# Nanobody mutations at the interface with ThiS

The target was the sulfur carrier protein ThiS from Actinomycetes.

Target sequence: MKVIINGEPRELPGGTSVADAVAAVTGGAPGAASGVAAALNDEVVRRSAWAGTPLKDADRLEVLTAVQGG

Starting nanobody, numbered sequentially along the chain: EVQLVESGGGLVQPGRSLTLSCAASGFLSIFGFVGWYRQAPGKQRELVAAIEDGVANYADSVKGRFTISRDNAKNSIYLQMNSLRPEDTALYYCAAKSDAVRRQYWGQGTQVTVSS

Folding the sequences together gives this model.
Amino acid sequence: MKVIINGEPRELPGGTSVADAVAAVTGGAPGAASGVAAALNDEVVRRSAWAGTPLKDADRLEVLTAVQGG
Amino acid sequence: EVQLVESGGGLVQPGRSLTLSCAASGFLSIFGFVGWYRQAPGKQRELVAAIEDGVANYADSVKGRFTISRDNAKNSIYLQMNSLRPEDTALYYCAAKSDAVRRQYWGQGTQVTVSS
């Protein structure tokens, strides 16, 4: 499926969740990223709901990260 | 019902600063998420800064230039925008969401225009 993450098109496997997409963007394990916010089609997905929220074709995901050195 | 009202937008020159404010009509403390979105003409709305569970987060396009803060005692959310660029021109919306109320609340927006 094709989604837009932070304004850039990405092709992802069917069944990919918000948790999986956040992990791909941040380079971490699904659901483990601290200091990360995610919004799907302008609606925030709270961290507790990332794993249960599937992405679908043409979704827009915004992934925001903290300013930190590591 | 919670209402959010933005203020502080305006016309500024590149390289200048603005502070946006967002006043909430209810208890801001119930919202684990507060954030600022923006929408430029002809573009999709984007989340640019957020505080979620006490931790500030930013889009890459604004990191180091924008700072979000909240003051629960004043029921207010702020966005400090420094080193403004023409591409920051947009209608800026504040938003808030809690786990107790499944809906995201939105303000009506305040316009920021960065031009010479």

All structures and outcomes here reflect a prediction model's view of the interface, and none was measured in a lab.

## CDR side chains facing ThiS residues 42–46

The first design carried R103K in the nanobody's CDR3, and predicted affinity stayed about the same. Arginine had only grazed ThiS E43, and lysine made no lasting contact with the target, which suggested that little depended on this exchange of positive side chains. The starting nanobody remained the running best.

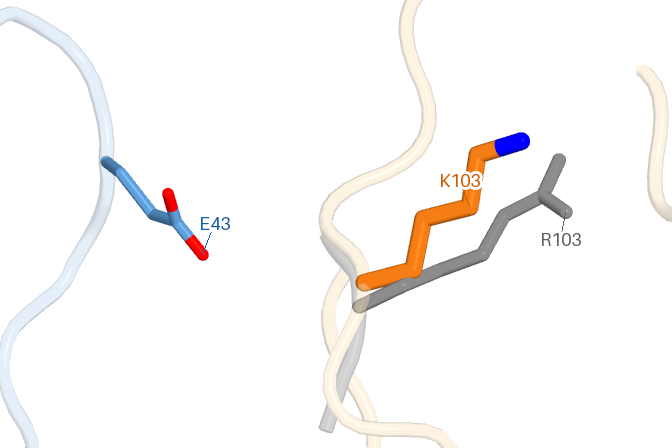
R103K near ThiS E43, with the old side chain in gray, the new one in orange and the target in blue. Dashes in these pictures mark polar contacts in a single prediction; the description keeps to bonds found in a majority of the models.

F33Y, in CDR1, was disfavored by the calculation. Phenylalanine had rested against ThiS V44, whereas the tyrosine design could not be placed reliably on the target. The added hydroxyl may have been a poor match for this nonpolar contact.

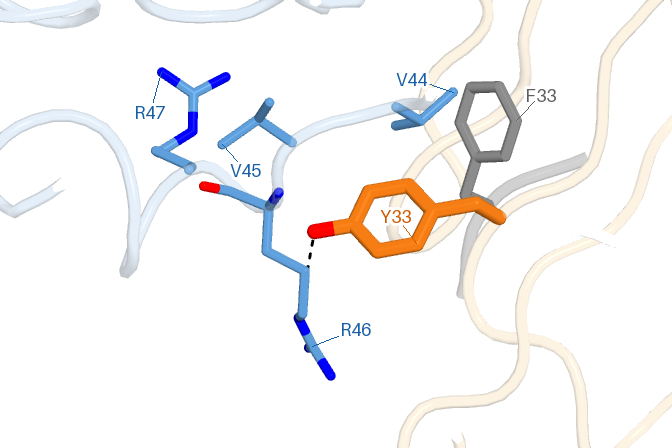
F33Y with ThiS V44, V45, R46 and R47.

With E52A in CDR2, the modelled interaction was essentially unchanged. Glutamate had lain against ThiS R46 and formed a salt bridge with it, while alanine only brushed ThiS A37. Nanobody D53 also lost its bridge to that arginine, and nanobody K97 gained packing against ThiS E43. The two bridges appeared dispensable here, or the new packing offset their loss.

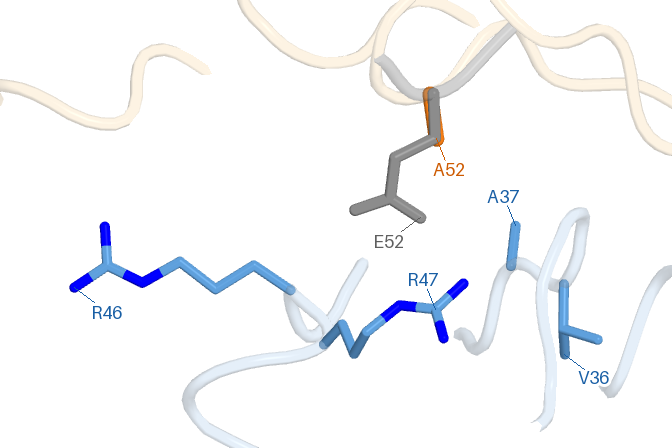
E52A with ThiS V36, A37, R46 and R47.

Predicted affinity decreased sharply with Q104S in CDR3. Glutamine had hydrogen-bonded to the backbone of ThiS D42 and V44 while leaning on the intervening E43. The serine design had no dependable binding geometry, plausibly because its shorter side chain could not reach the same backbone groups.

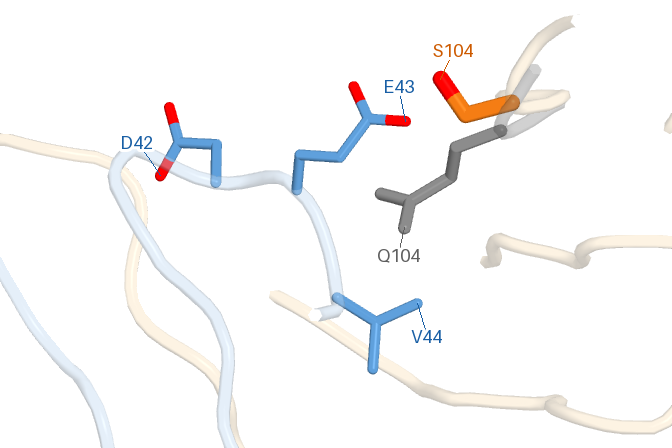
Q104S laid onto the earlier design's pose, with ThiS D42, E43 and V44.

## CDR2 near ThiS G35 and A66

A56W made the nanobody much less likely to bind, by the model. Alanine had made only glancing contact with ThiS A66, and with tryptophan the arrangement of the complex became uncertain. So light a contact did not explain the loss, although the bulky ring may have disturbed the shape of CDR2.

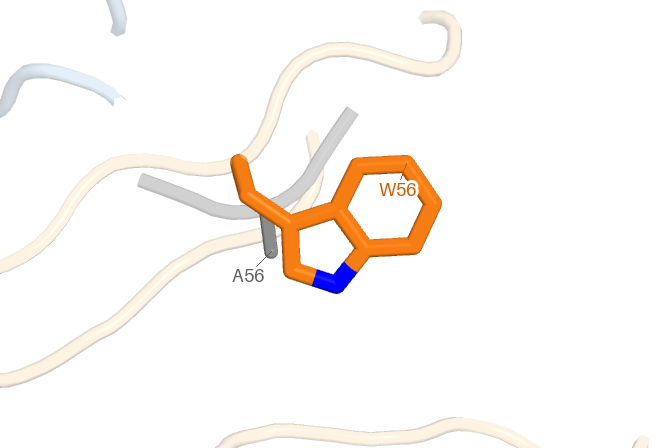
A56W laid onto the earlier design's pose, with no target residue close enough to draw.

The calculation was indifferent to the neighboring mutation V55I. Valine had skimmed ThiS G35, and isoleucine extended this to ThiS S34 and A66. All of these contacts were faint, so the extra carbon probably buried too little surface to matter.

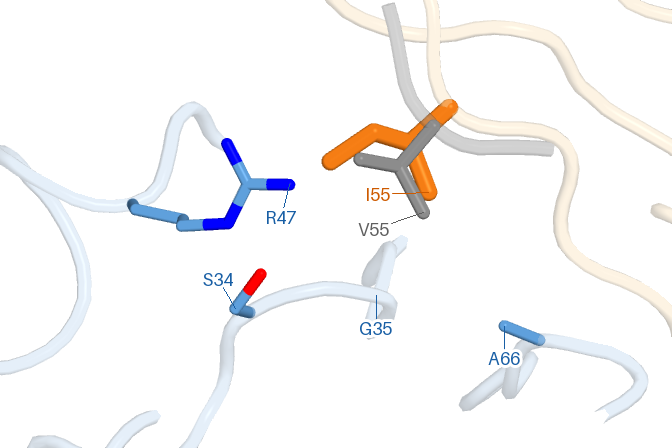
V55I with ThiS S34, G35, R47 and A66.

The modelled interaction got weaker with A56I. In place of alanine's slight contact with ThiS A66, there was no trustworthy pose to inspect. Together with the larger loss for tryptophan, this suggested that position 56 needed a small residue, perhaps for the sake of the loop's own conformation.

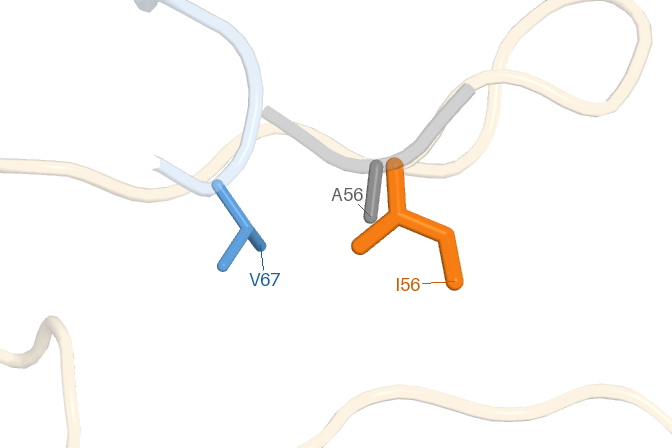
A56I with ThiS V67.

## The surroundings of ThiS R46

E52K, in CDR2, was strongly disfavored by the calculation. Glutamate had paired with ThiS R46, but the lysine design did not settle into a reliable complex. Since alanine had been tolerated here, the likelier cause was repulsion from a new positive charge beside the arginine, more than the missing salt bridge.

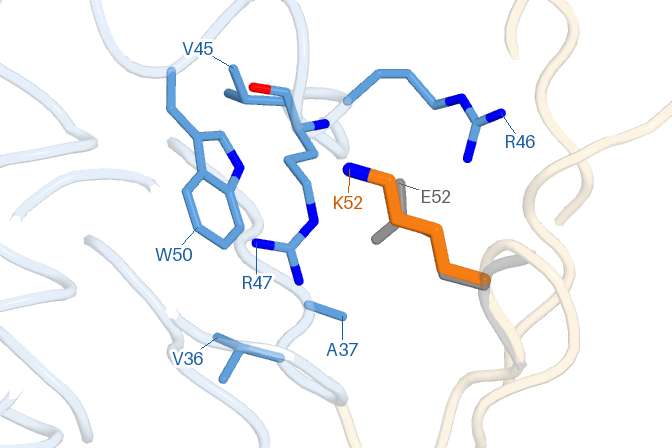
E52K laid onto the earlier design's pose, with ThiS residues including A37, R46, R47 and W50.

D99I, in CDR3, brought a large decrease in predicted affinity. Aspartate had supplied another salt bridge to ThiS R46, and the model found no convincing placement for the isoleucine design. A branched hydrocarbon cannot pair with arginine's charge, which may account for the loss. The starting sequence was still the running best.

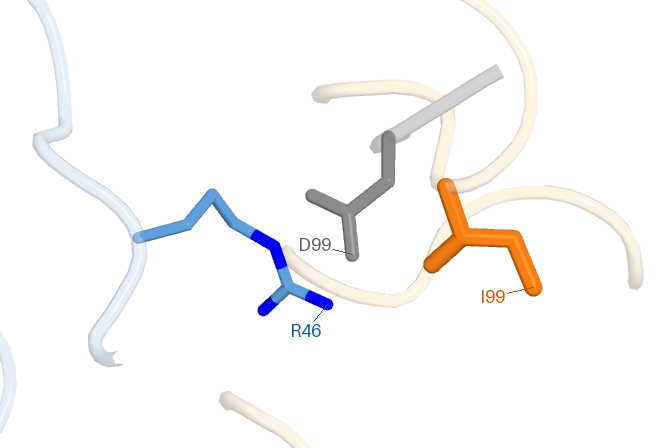
D99I laid onto the earlier design's pose, with ThiS R46.

## The patch around ThiS V36 and L64

With N57V in CDR2, predicted affinity increased greatly. Asparagine had sat against ThiS V36, A37, L64 and T65 and hydrogen-bonded to the backbone of ThiS A66. Valine gave up that bond and the A37 contact, fitting against ThiS G35, V36, L64, T65 and A66. This largely nonpolar patch probably suited a compact hydrophobic group better than an amide, which is costly to remove from water. The N57V design became the running best.

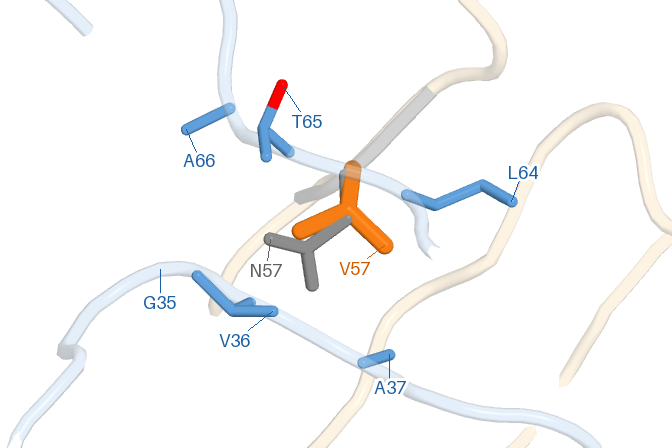
N57V with ThiS G35, V36, A37, L64, T65 and A66.

## Side chains near ThiS E43, R46 and V67

Adding D53K in CDR2 to the N57V design weakened the modelled interaction. A salt bridge with ThiS R46 gave way to two positive charges close together, the probable source of the penalty. Elsewhere, nanobody L47 traded its packing against ThiS E62 for a backbone hydrogen bond, and nanobody K63 lost its packing against ThiS T65.

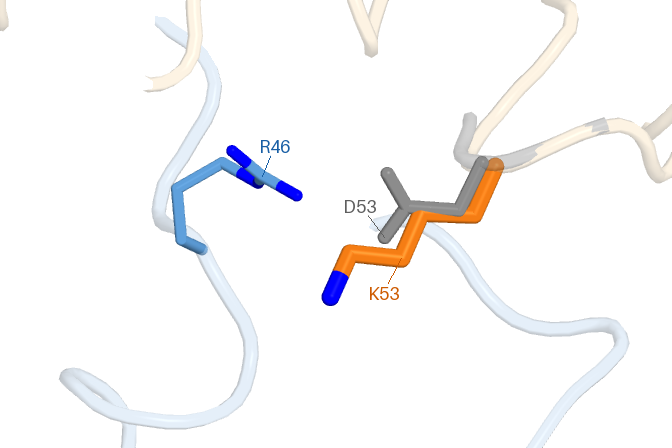
D53K with ThiS R46.

R102G, in CDR3, left the nanobody about as likely to bind as the running best, by the model. Arginine and glycine alike made only marginal contact with ThiS E43, consistent with a peripheral position. Nanobody L47 and K63 lost their packing against ThiS E62 and T65, respectively, at no evident cost.

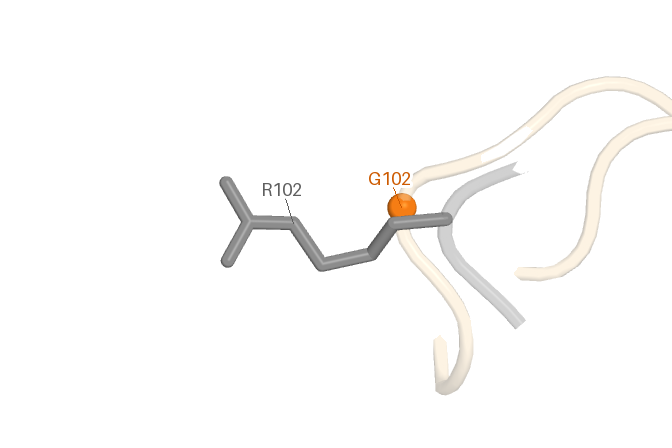
R102G, with no target residue close enough to draw.

The calculation disfavored D99K. In the running best, aspartate both lay against ThiS R46 and formed a salt bridge with it. Lysine kept the packing but put a like charge beside the arginine. Along with the earlier isoleucine result, this pointed to a preference for negative charge at position 99.

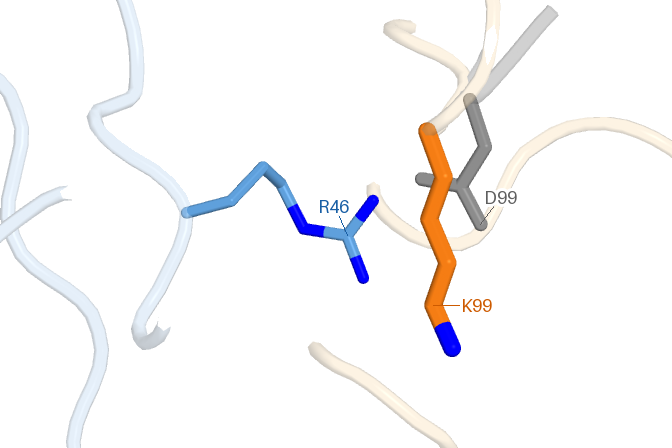
D99K with ThiS R46.

Predicted affinity held steady with Y58D in CDR2. Like tyrosine, aspartate made a backbone-to-backbone hydrogen bond with ThiS T65 and rested on ThiS V67, so the side chain's identity seemed secondary.

Other contacts shifted. Nanobody F33 and V55 gained packing against ThiS R46 and G35, respectively, and nanobody L47 exchanged packing for a backbone hydrogen bond with ThiS E62. Hydrogen bonds from nanobody R45 to ThiS R60 and from nanobody K63 to ThiS T65 disappeared. The mutation was not kept.

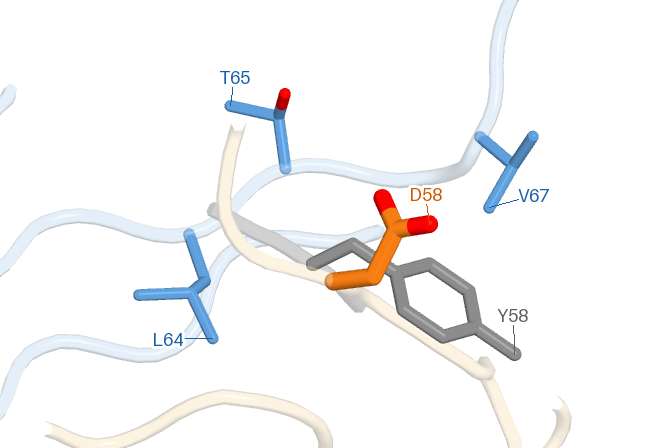
Y58D with ThiS L64, T65 and V67.

K97Y, in CDR3, strengthened the modelled interaction. Lysine had formed a salt bridge with ThiS E43, besides touching ThiS V44 and hydrogen-bonding to its backbone. Tyrosine lost both polar links but lay across ThiS E43, V44 and R46. The ring's broader coverage may have outweighed those links, and removing a positive charge near the arginine may also have helped. N57V/K97Y became the running best.

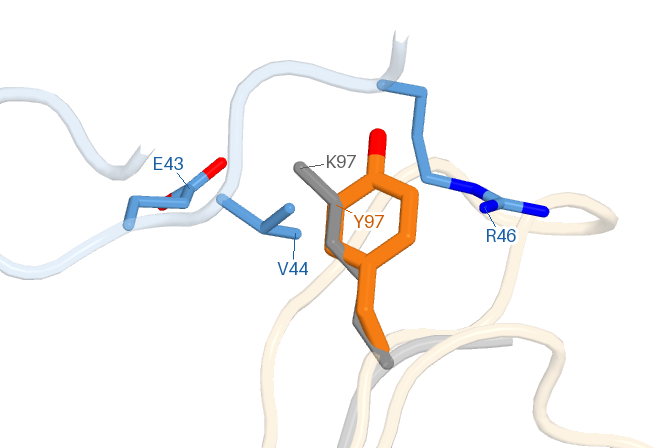
K97Y with ThiS E43, V44 and R46.

## Contacts along ThiS residues 64–67 and 42–44

On the N57V/K97Y background, V57Y decreased predicted affinity. Tyrosine retained all of valine's partners, ThiS G35, V36, L64, T65 and A66, and added ThiS A37. The contacts alone did not explain the decline, though a large ring with a polar tip may have fitted the patch less comfortably.

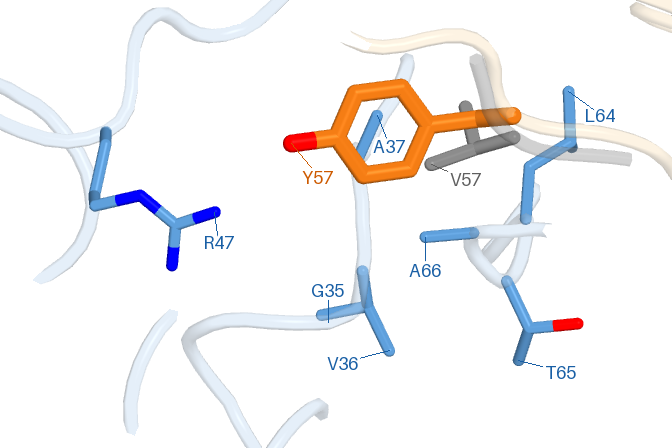
V57Y with ThiS residues including G35, V36, A37, L64, T65 and A66.

V57A was neither favored nor disfavored by the calculation. Alanine still met ThiS L64 and T65 but lacked valine's contacts with ThiS G35, V36 and A66. Across asparagine, valine, tyrosine and alanine, being small and nonpolar appeared to matter more than the extent of contact. Valine stayed in the running best.

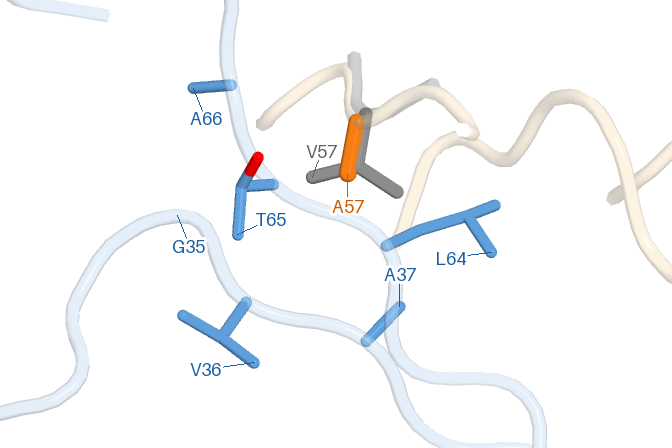
V57A with ThiS G35, V36, A37, L64, T65 and A66.

Q104S, this time added to N57V/K97Y, made binding less likely by the model. Serine hydrogen-bonded with ThiS E43, including through the backbone, but glutamine's packing there and its bonds to the backbone of ThiS D42 and V44 were gone. Nanobody V57 also lost its packing against ThiS V36. A loss on both backgrounds supported the idea that glutamine's reach mattered.

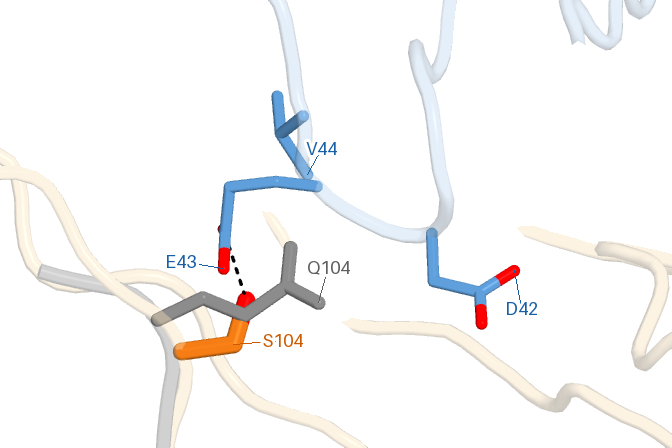
Q104S with ThiS D42, E43 and V44.

Y58F made no appreciable difference to predicted affinity and was not carried forward. Phenylalanine preserved both the main-chain hydrogen bond with ThiS T65 and the contact with ThiS V67. As with aspartate, the result suggested that this position worked largely through its backbone.

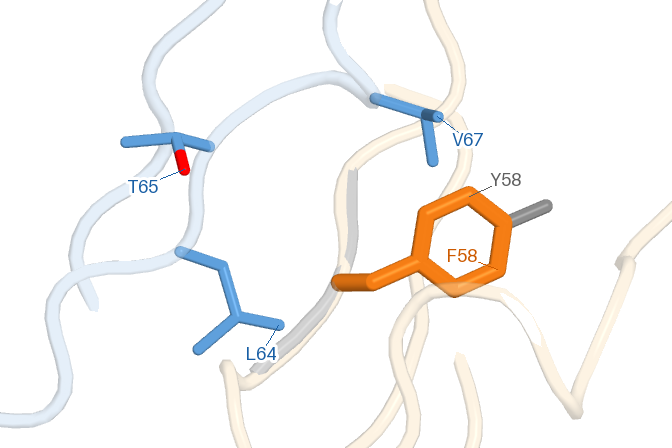
Y58F with ThiS L64, T65 and V67.

## The whole interface

The best design overall was N57V/K97Y, which the calculation strongly favored over the starting nanobody, and its interface was predicted with confidence.

Final sequence: EVQLVESGGGLVQPGRSLTLSCAASGFLSIFGFVGWYRQAPGKQRELVAAIEDGVAVYADSVKGRFTISRDNAKNSIYLQMNSLRPEDTALYYCAAYSDAVRRQYWGQGTQVTVSS

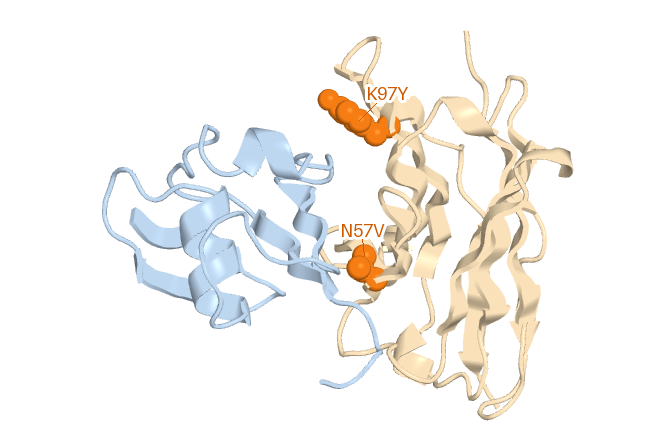
The final complex, with ThiS in pale blue, the nanobody in pale orange and the N57V/K97Y side chains as orange spheres.

The predictions favored a small nonpolar residue, valine or alanine, at nanobody position 57 against ThiS L64 and T65. In CDR3 they favored tyrosine at 97 across ThiS E43, V44 and R46, aspartate at 99 paired with ThiS R46, and glutamine at 104 reaching the backbone of ThiS D42 and V44. Phenylalanine was preferred to tyrosine at nanobody position 33, while position 58 kept its backbone bond to ThiS T65 with every side chain tried.

The framework also contributed to the modelled interface, though its preferences went untested. Nanobody Y37, R45 and W106 gathered around ThiS D42, nanobody Q44 met ThiS R60, nanobody L47 covered ThiS A39, E62 and L64, and nanobody K63 bonded to ThiS T65 and A66.

By the model, the changes to avoid in the nanobody were lysine at 52, 53 or 99, all near ThiS R46, loss of the acid at 99, bulky residues at 56, asparagine or tyrosine at 57, and shortening 104 to serine.